Side-chain replacements in a minibinder against an invasion associated locus B family protein

The target was an invasion associated locus B family protein from Rhodospirillales.

Target sequence: MVLINPLEHLKTIASCCLFLIATSSVATAQQQAPQRSTERYGNWAAHCTVNEPLSCYIVHNVTLGENPTPVLNLAVGRPDNNTAGITTLILTLPLGIRLPEGFSLEVGPQLKRQYPFIRCLRTGCQSEIQIDNELLNSFKSQNEGRVVFFDAVKKKIAIPFSLKGFTKAFGRVTNP

Starting binder sequence: MLKPKIIRIIETKKELDEFLKKLEKEQSKGFDVEYKVKYVDGEYEVHLKGDLSEENYEKLMAL

In silico complex, binder last:
Amino acid sequence: MVLINPLEHLKTIASCCLFLIATSSVATAQQQAPQRSTERYGNWAAHCTVNEPLSCYIVHNVTLGENPTPVLNLAVGRPDNNTAGITTLILTLPLGIRLPEGFSLEVGPQLKRQYPFIRCLRTGCQSEIQIDNELLNSFKSQNEGRVVFFDAVKKKIAIPFSLKGFTKAFGRVTNP
Amino acid sequence: MLKPKIIRIIETKKELDEFLKKLEKEQSKGFDVEYKVKYVDGEYEVHLKGDLSEENYEKLMAL
């Protein structure tokens, strides 16, 4: 089949008479995504590349009943370059929420932090949180946390999330 | 494993009673959501539990 790319476009324009280029390899000009495997640690899943460069990110989805669309997604990973050792939590809540107050992340008796939403995509409104030692220690020592936010009409909502298996899953982020 | 749940946080008893009245009305029509109320740090927490389809989530959030 014919490839659809800038070079194929030029070939198409240049010649009606060259059917023979045919064959034909519009074969997919797919960008090769890295192959990844999945490992489960309690309520967390680790997604790791199978080939160099080795990297993992971990995910927890909170879903309601049989609906596969999460009402809360937590993703933890590192940037491609590991020079600073920075680990980021990306938190996603559904569309249709009140933005000005952001949300509260609450884990155990000591951790209660307010974060802003920084963008909304079709998949939800997001925050990016750098994980420091206090946040990490709370995530490792507790079985559960919650996210507290306001809906579009300012009703206050909390969604709990699981930390069971987080410590083992996080070990894959730091030691791929 | 933890079953998914949602918590509605309400400041006053009056607002709580109004919410629970609406919720119990929907339960009488077959809305399959259970609840438990806790009083925590000066607020009422209504812990909502059940099998929530997207339609039932939207109905719950409209209450």

All structures and outcomes here came from computational prediction, and none was measured in an assay.

The first candidate carried L2F, and the predicted outcome for binding was no appreciable change. Leucine in this N-terminal binder loop had touched only target S162, whereas phenylalanine also reached H60, V62, P160 and F161. The wider contact brought no clear gain, and the starting binder remained the working design.

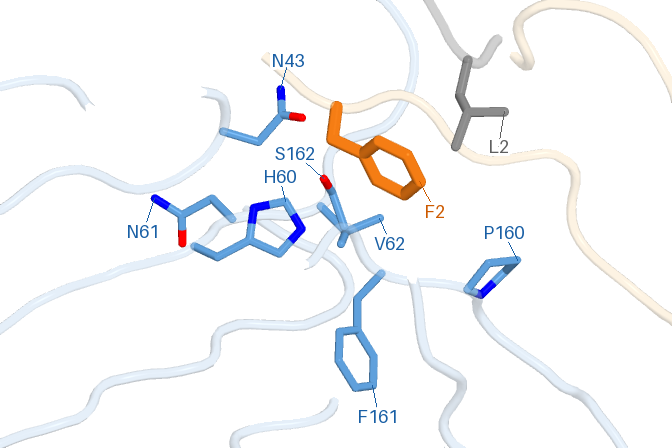
L2F near target H60, V62, P160, F161 and S162, with the old side chain (overlaid on the new pose) gray, the new one orange and target residues blue. Each close-up shows one of several predicted models, with close polar atoms joined by dashes; the text counts only contacts that most of the models share.

The I6L and D51N variant was assessed, and the predicted verdict was inconsequential. Position 6, in the binder's first strand, exchanged target L64 for I157 and I159. In a binder loop, N51 removed an acid lying near target E66 and hydrogen-bonded to that residue instead. Despite this plausible chemistry, neither replacement was kept.

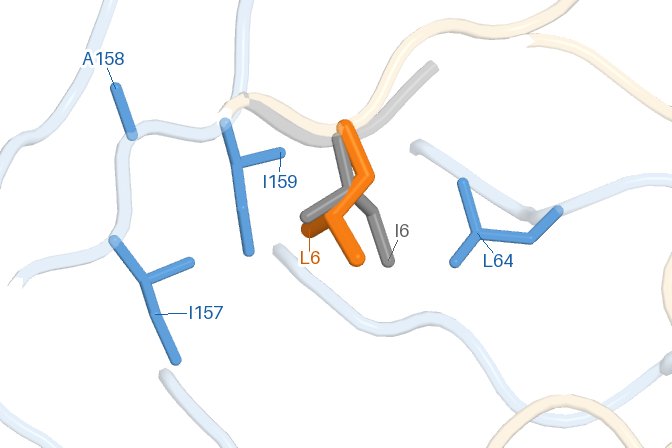
I6L beside target L64, I157, A158 and I159.

Combining L2F with I6L improved predicted affinity for the target. F2 again spread across target H60, V62 and P160 to S162, while L6 held L64 and added I157. Binder P4 shifted from target T63 and L64 to P160. Since neither replacement had helped in its earlier setting, the two may have seated this segment cooperatively. This candidate became the working design.

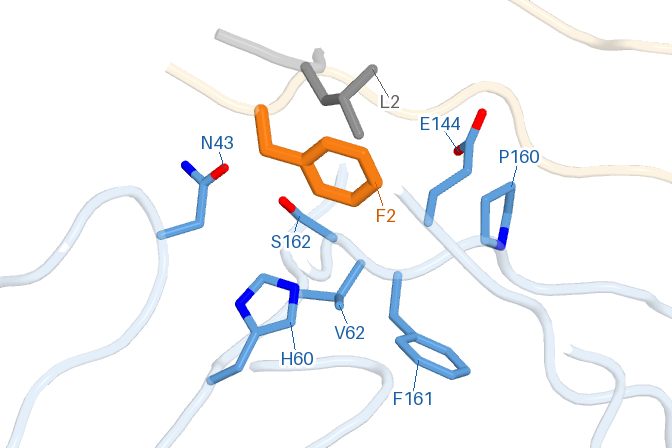
L2F among target H60, V62, E144, P160, F161 and S162.

Where F2M and E54D were made, predicted affinity slipped. Methionine kept no steady hold on the patch that F2 had covered, and binder P4 and L6 lost target P160 and L64, respectively. In the binder's second helix, D54 hydrogen-bonded to target N67, which E54 had only grazed. Losing the ring was the likelier cause, although the pair was not separated.

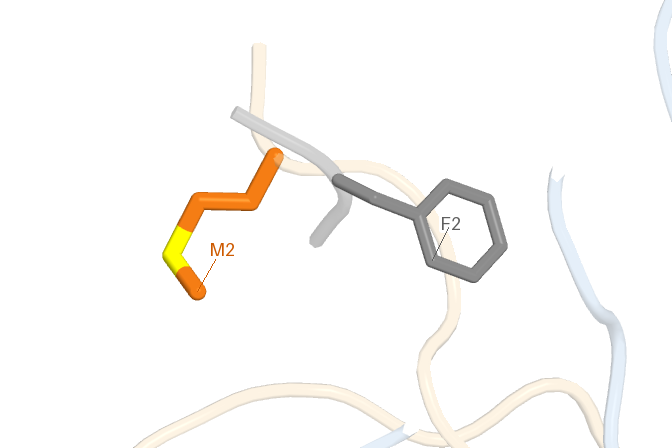
F2M, with the old binder overlaid on the new pose and no target residue close enough to be drawn.

R8E and L52R were introduced together, and the predicted outcome was a large decline. In the first strand, E8 removed a like-charge pairing with target K155 and touched both K155 and I157. In a binder loop, R52 gave up leucine's contact with target L64 and only brushed E66. The lost hydrophobic contact may have mattered, but either replacement could have contributed.

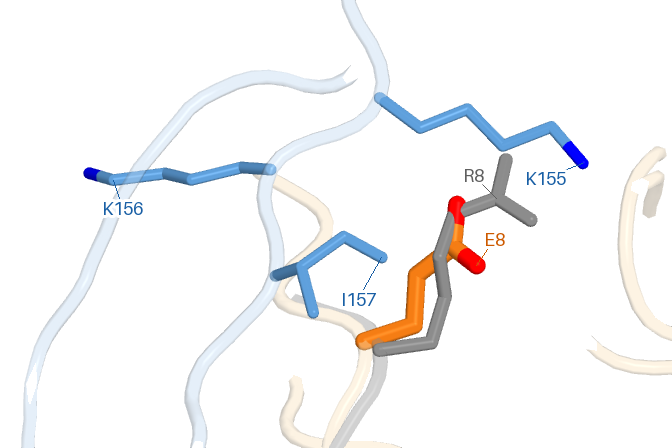
R8E beside target K155, K156 and I157.

For E43D, the predicted verdict was detrimental. E43, in the binder's third strand, had formed a salt bridge with target K156, which aspartate scarcely reached. Because the charge was unchanged, the result suggested that glutamate's extra length mattered.

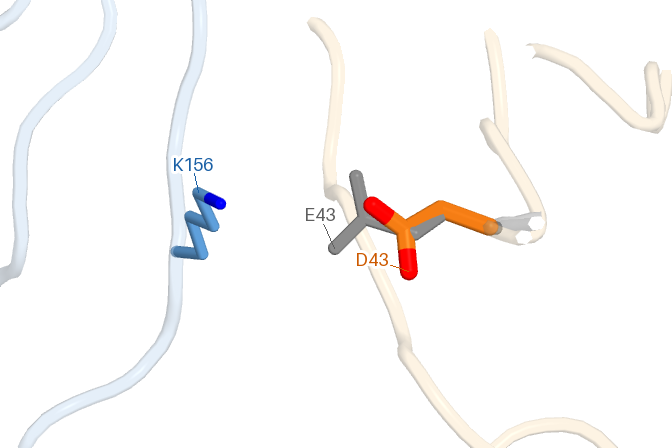
E43D near target K156.

K5P improved predicted affinity for the target. Lysine, just before the binder's first strand, had made only glancing contact with target A158 and P160. Proline rested against P160, and binder K3 gained a salt bridge with target E66. The ring may have both supplied a nonpolar contact and stiffened the loop in a suitable shape. K5P joined L2F and I6L in the working design.

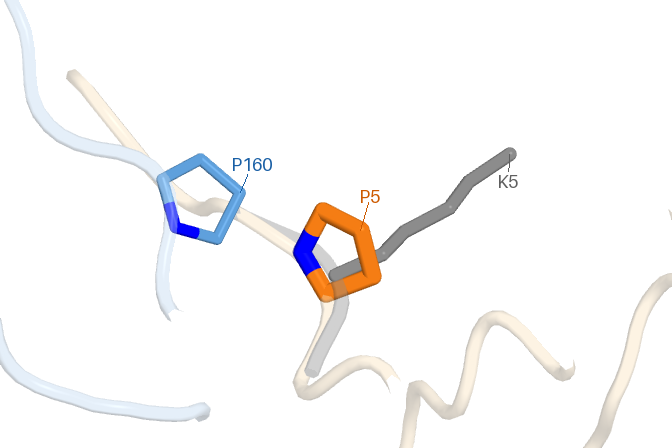
K5P beside target P160.

Where F2W and L6M were made, predicted affinity fell sharply. W2 retained the phenylalanine's partners except target E144, and M6 still touched L64 and I157. Such similar contacts did not explain so large a loss, and neither replacement could be singled out.

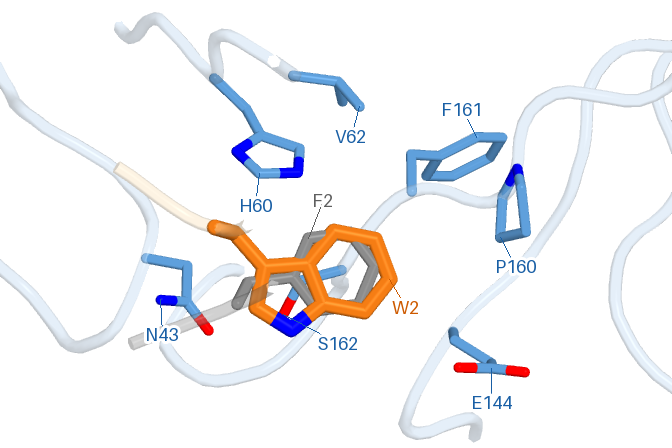
F2W among target H60, V62, E144, P160, F161 and S162.

The binder next received L6F and L63M, and the predicted outcome was a decline. F6 added target I159 to L64 and I157, while the C-terminal residue kept its backbone hydrogen bond to target K155. Binder K3 also gained a hydrogen bond to the target G65 backbone. The contacts gave no evident reason for the decline.

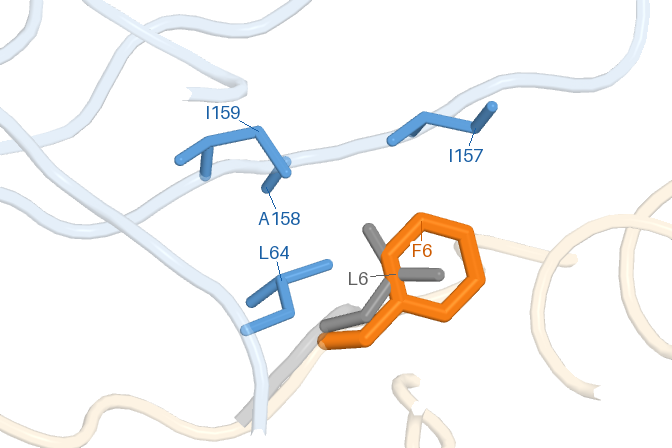
L6F near target L64, I157, A158 and I159.

The variant with I9A and E45T was predicted to be strongly detrimental. Binder I9 had lain against target K156 and paired with its backbone, and E45, in the third strand, had formed a salt bridge with target R146. The variant could not be placed reliably on the target, so its contacts were unknown. Loss of the nonpolar bulk, the charge or both may have been responsible.

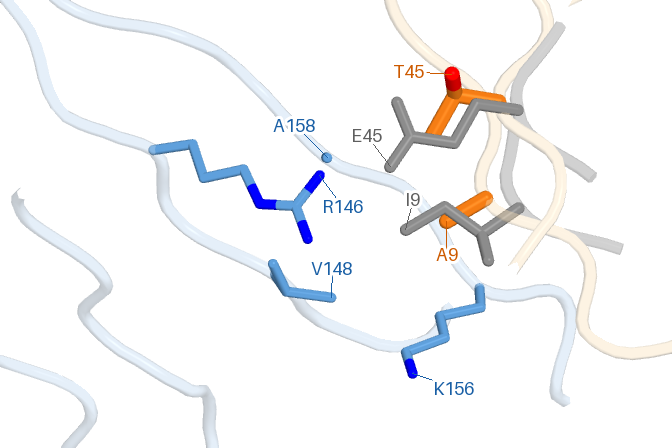
I9A and E45T with target R146, V148, K156 and A158.

E45R with E54D greatly weakened predicted affinity. R45 put a positive charge beside target R146 in place of the salt bridge, and binder E43 switched from target K156 to R146. D54 again hydrogen-bonded to target N67. Disruption of the paired acid–base contacts was the most plausible explanation, although E45R was not examined alone.

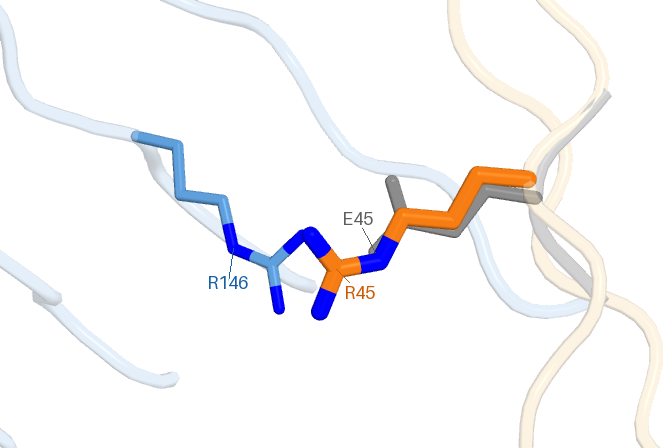
E45R beside target R146.

Where E43I and S53T were made, predicted affinity dropped. Isoleucine could not form the salt bridge with target K156 and found no lasting partner, while loop residue T53, like serine, only skimmed target N67. Together with E43D, this pointed to a need for both charge and reach at position 43.

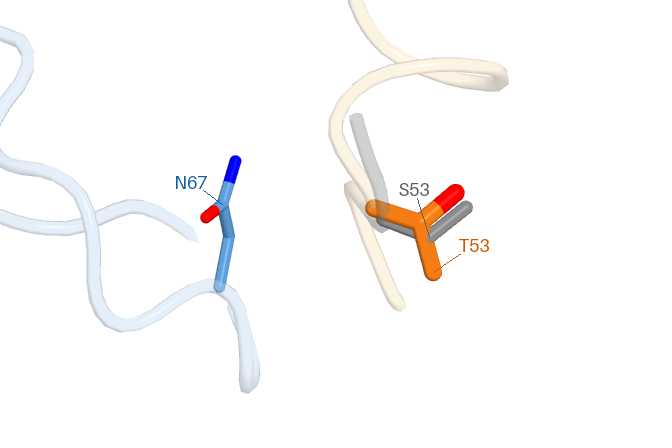
S53T near target N67.

L52N was made alone, and the predicted outcome was a large decline. Asparagine left target L64, touching G65 and forming a backbone hydrogen bond with N67 instead. These contacts apparently could not substitute for leucine meeting leucine.

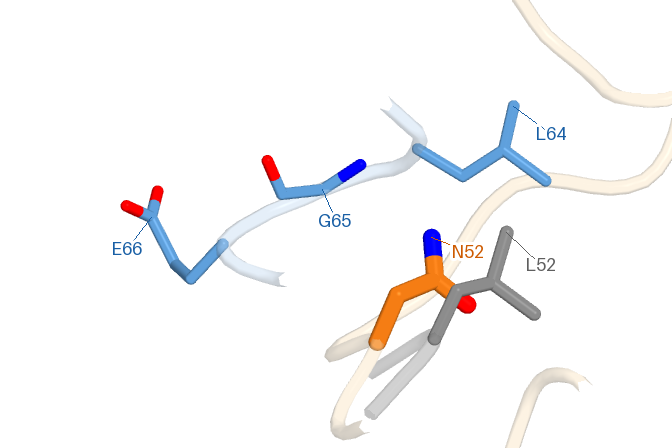
L52N near target L64, G65 and E66.

For K3R with E45I, the predicted verdict was strongly detrimental. R3 preserved the salt bridge with target E66 and added a hydrogen bond to the G65 backbone, whereas I45 lost target R146 and made no stable contact. Every candidate lacking E45 had fared much worse, which implicated its salt bridge, though each also carried a second replacement.

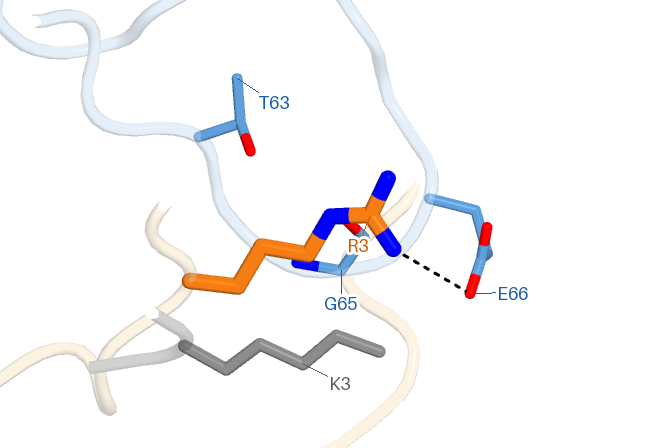
K3R near target T63, G65 and E66.

M61Y weakened predicted affinity for the target. Methionine, late in the binder's second helix, had touched target D151 and I157, but tyrosine kept only D151. The flexible nonpolar chain probably reached I157 more easily than a rigid ring could.

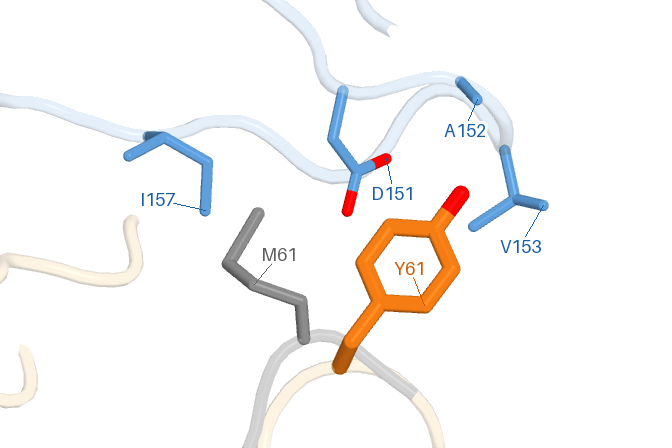
M61Y near target D151, A152, V153 and I157.

Where R8D was made, predicted affinity fell steeply, and no dependable bound arrangement emerged. Arginine had lain against target K155 despite their shared charge, so an acid might have seemed a better partner. Its long chain may instead have provided useful contact, or supported the binder's strand. The result also suggested that R8E had contributed to the earlier loss.

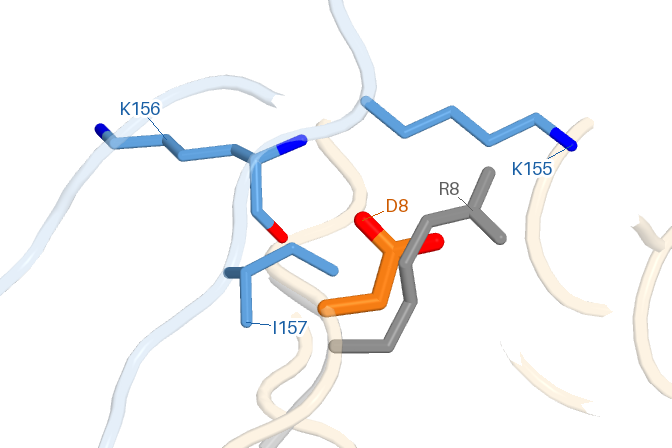
R8D overlaid on the earlier design's pose, with target K155, K156 and I157.

A62K was introduced at the end of the second helix, and the predicted outcome was essentially no change. Alanine's backbone had hydrogen-bonded to target K155, whereas lysine made only marginal contact there. That bond appeared dispensable, and the replacement was not kept.

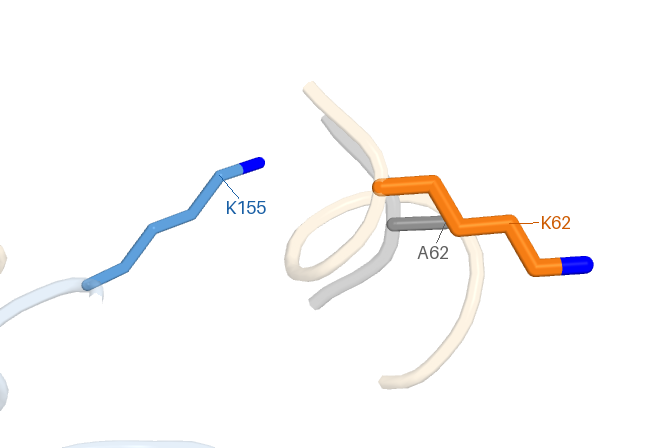
A62K near target K155.

The predicted verdict on L52K was detrimental. Lysine lost target L64 and held no steady contact, and new contacts from binder L6 to target I159 and from Y57 to target P94 did not compensate. As with arginine and asparagine, a polar residue here apparently left L64 less well covered.

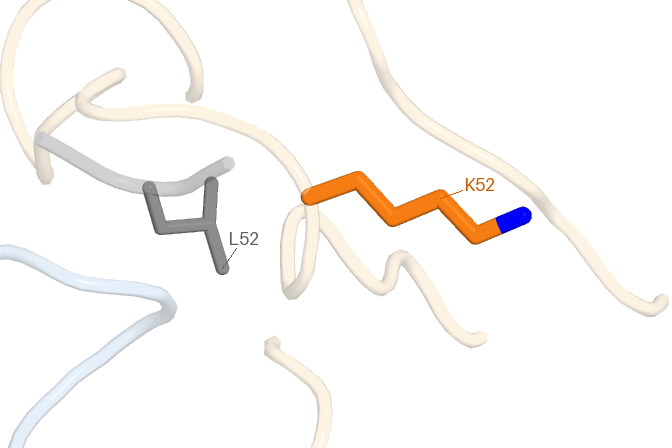
L52K, with the old binder overlaid on the new pose and no target residue close enough to be drawn.

The best design overall carried L2F, K5P and I6L. Its predicted binding was far better than that of the starting binder, and its interface was modelled with confidence.

Final binder sequence: MFKPPLIRIIETKKELDEFLKKLEKEQSKGFDVEYKVKYVDGEYEVHLKGDLSEENYEKLMAL

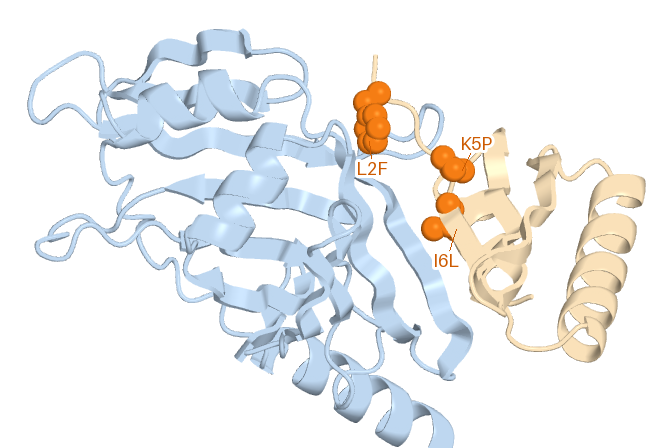
The whole final complex, with the target pale blue, the binder pale orange and side chains that differ from the start as orange spheres.

The predictions favored a binder whose first strand paired, through I7 and I9, with the backbone of target A158 and K156, flanked by well-fitted nonpolar side chains. These were phenylalanine at 2 against target H60, V62, P160 and F161, together with leucine at 6 against L64 and I157; proline at 5 against P160; leucine at 52 against L64; and methionine at 61 against I157. They also favored glutamates at binder positions 43 and 45, facing target K156 and R146, and retention of arginine at 8 despite the neighboring target K155.

The replacements to avoid, by these predictions, were polar residues at 52, acids at 8, tyrosine at 61 and a shorter acid at 43. Candidates that removed the charge at 43 or 45, trimmed I9, or departed from F2 or L6 with methionine or a larger ring also fared worse, although only paired replacements supplied that evidence. Extra hydrogen bonds to the target loop from G65 to N67 did not make up for lost nonpolar contacts or salt bridges.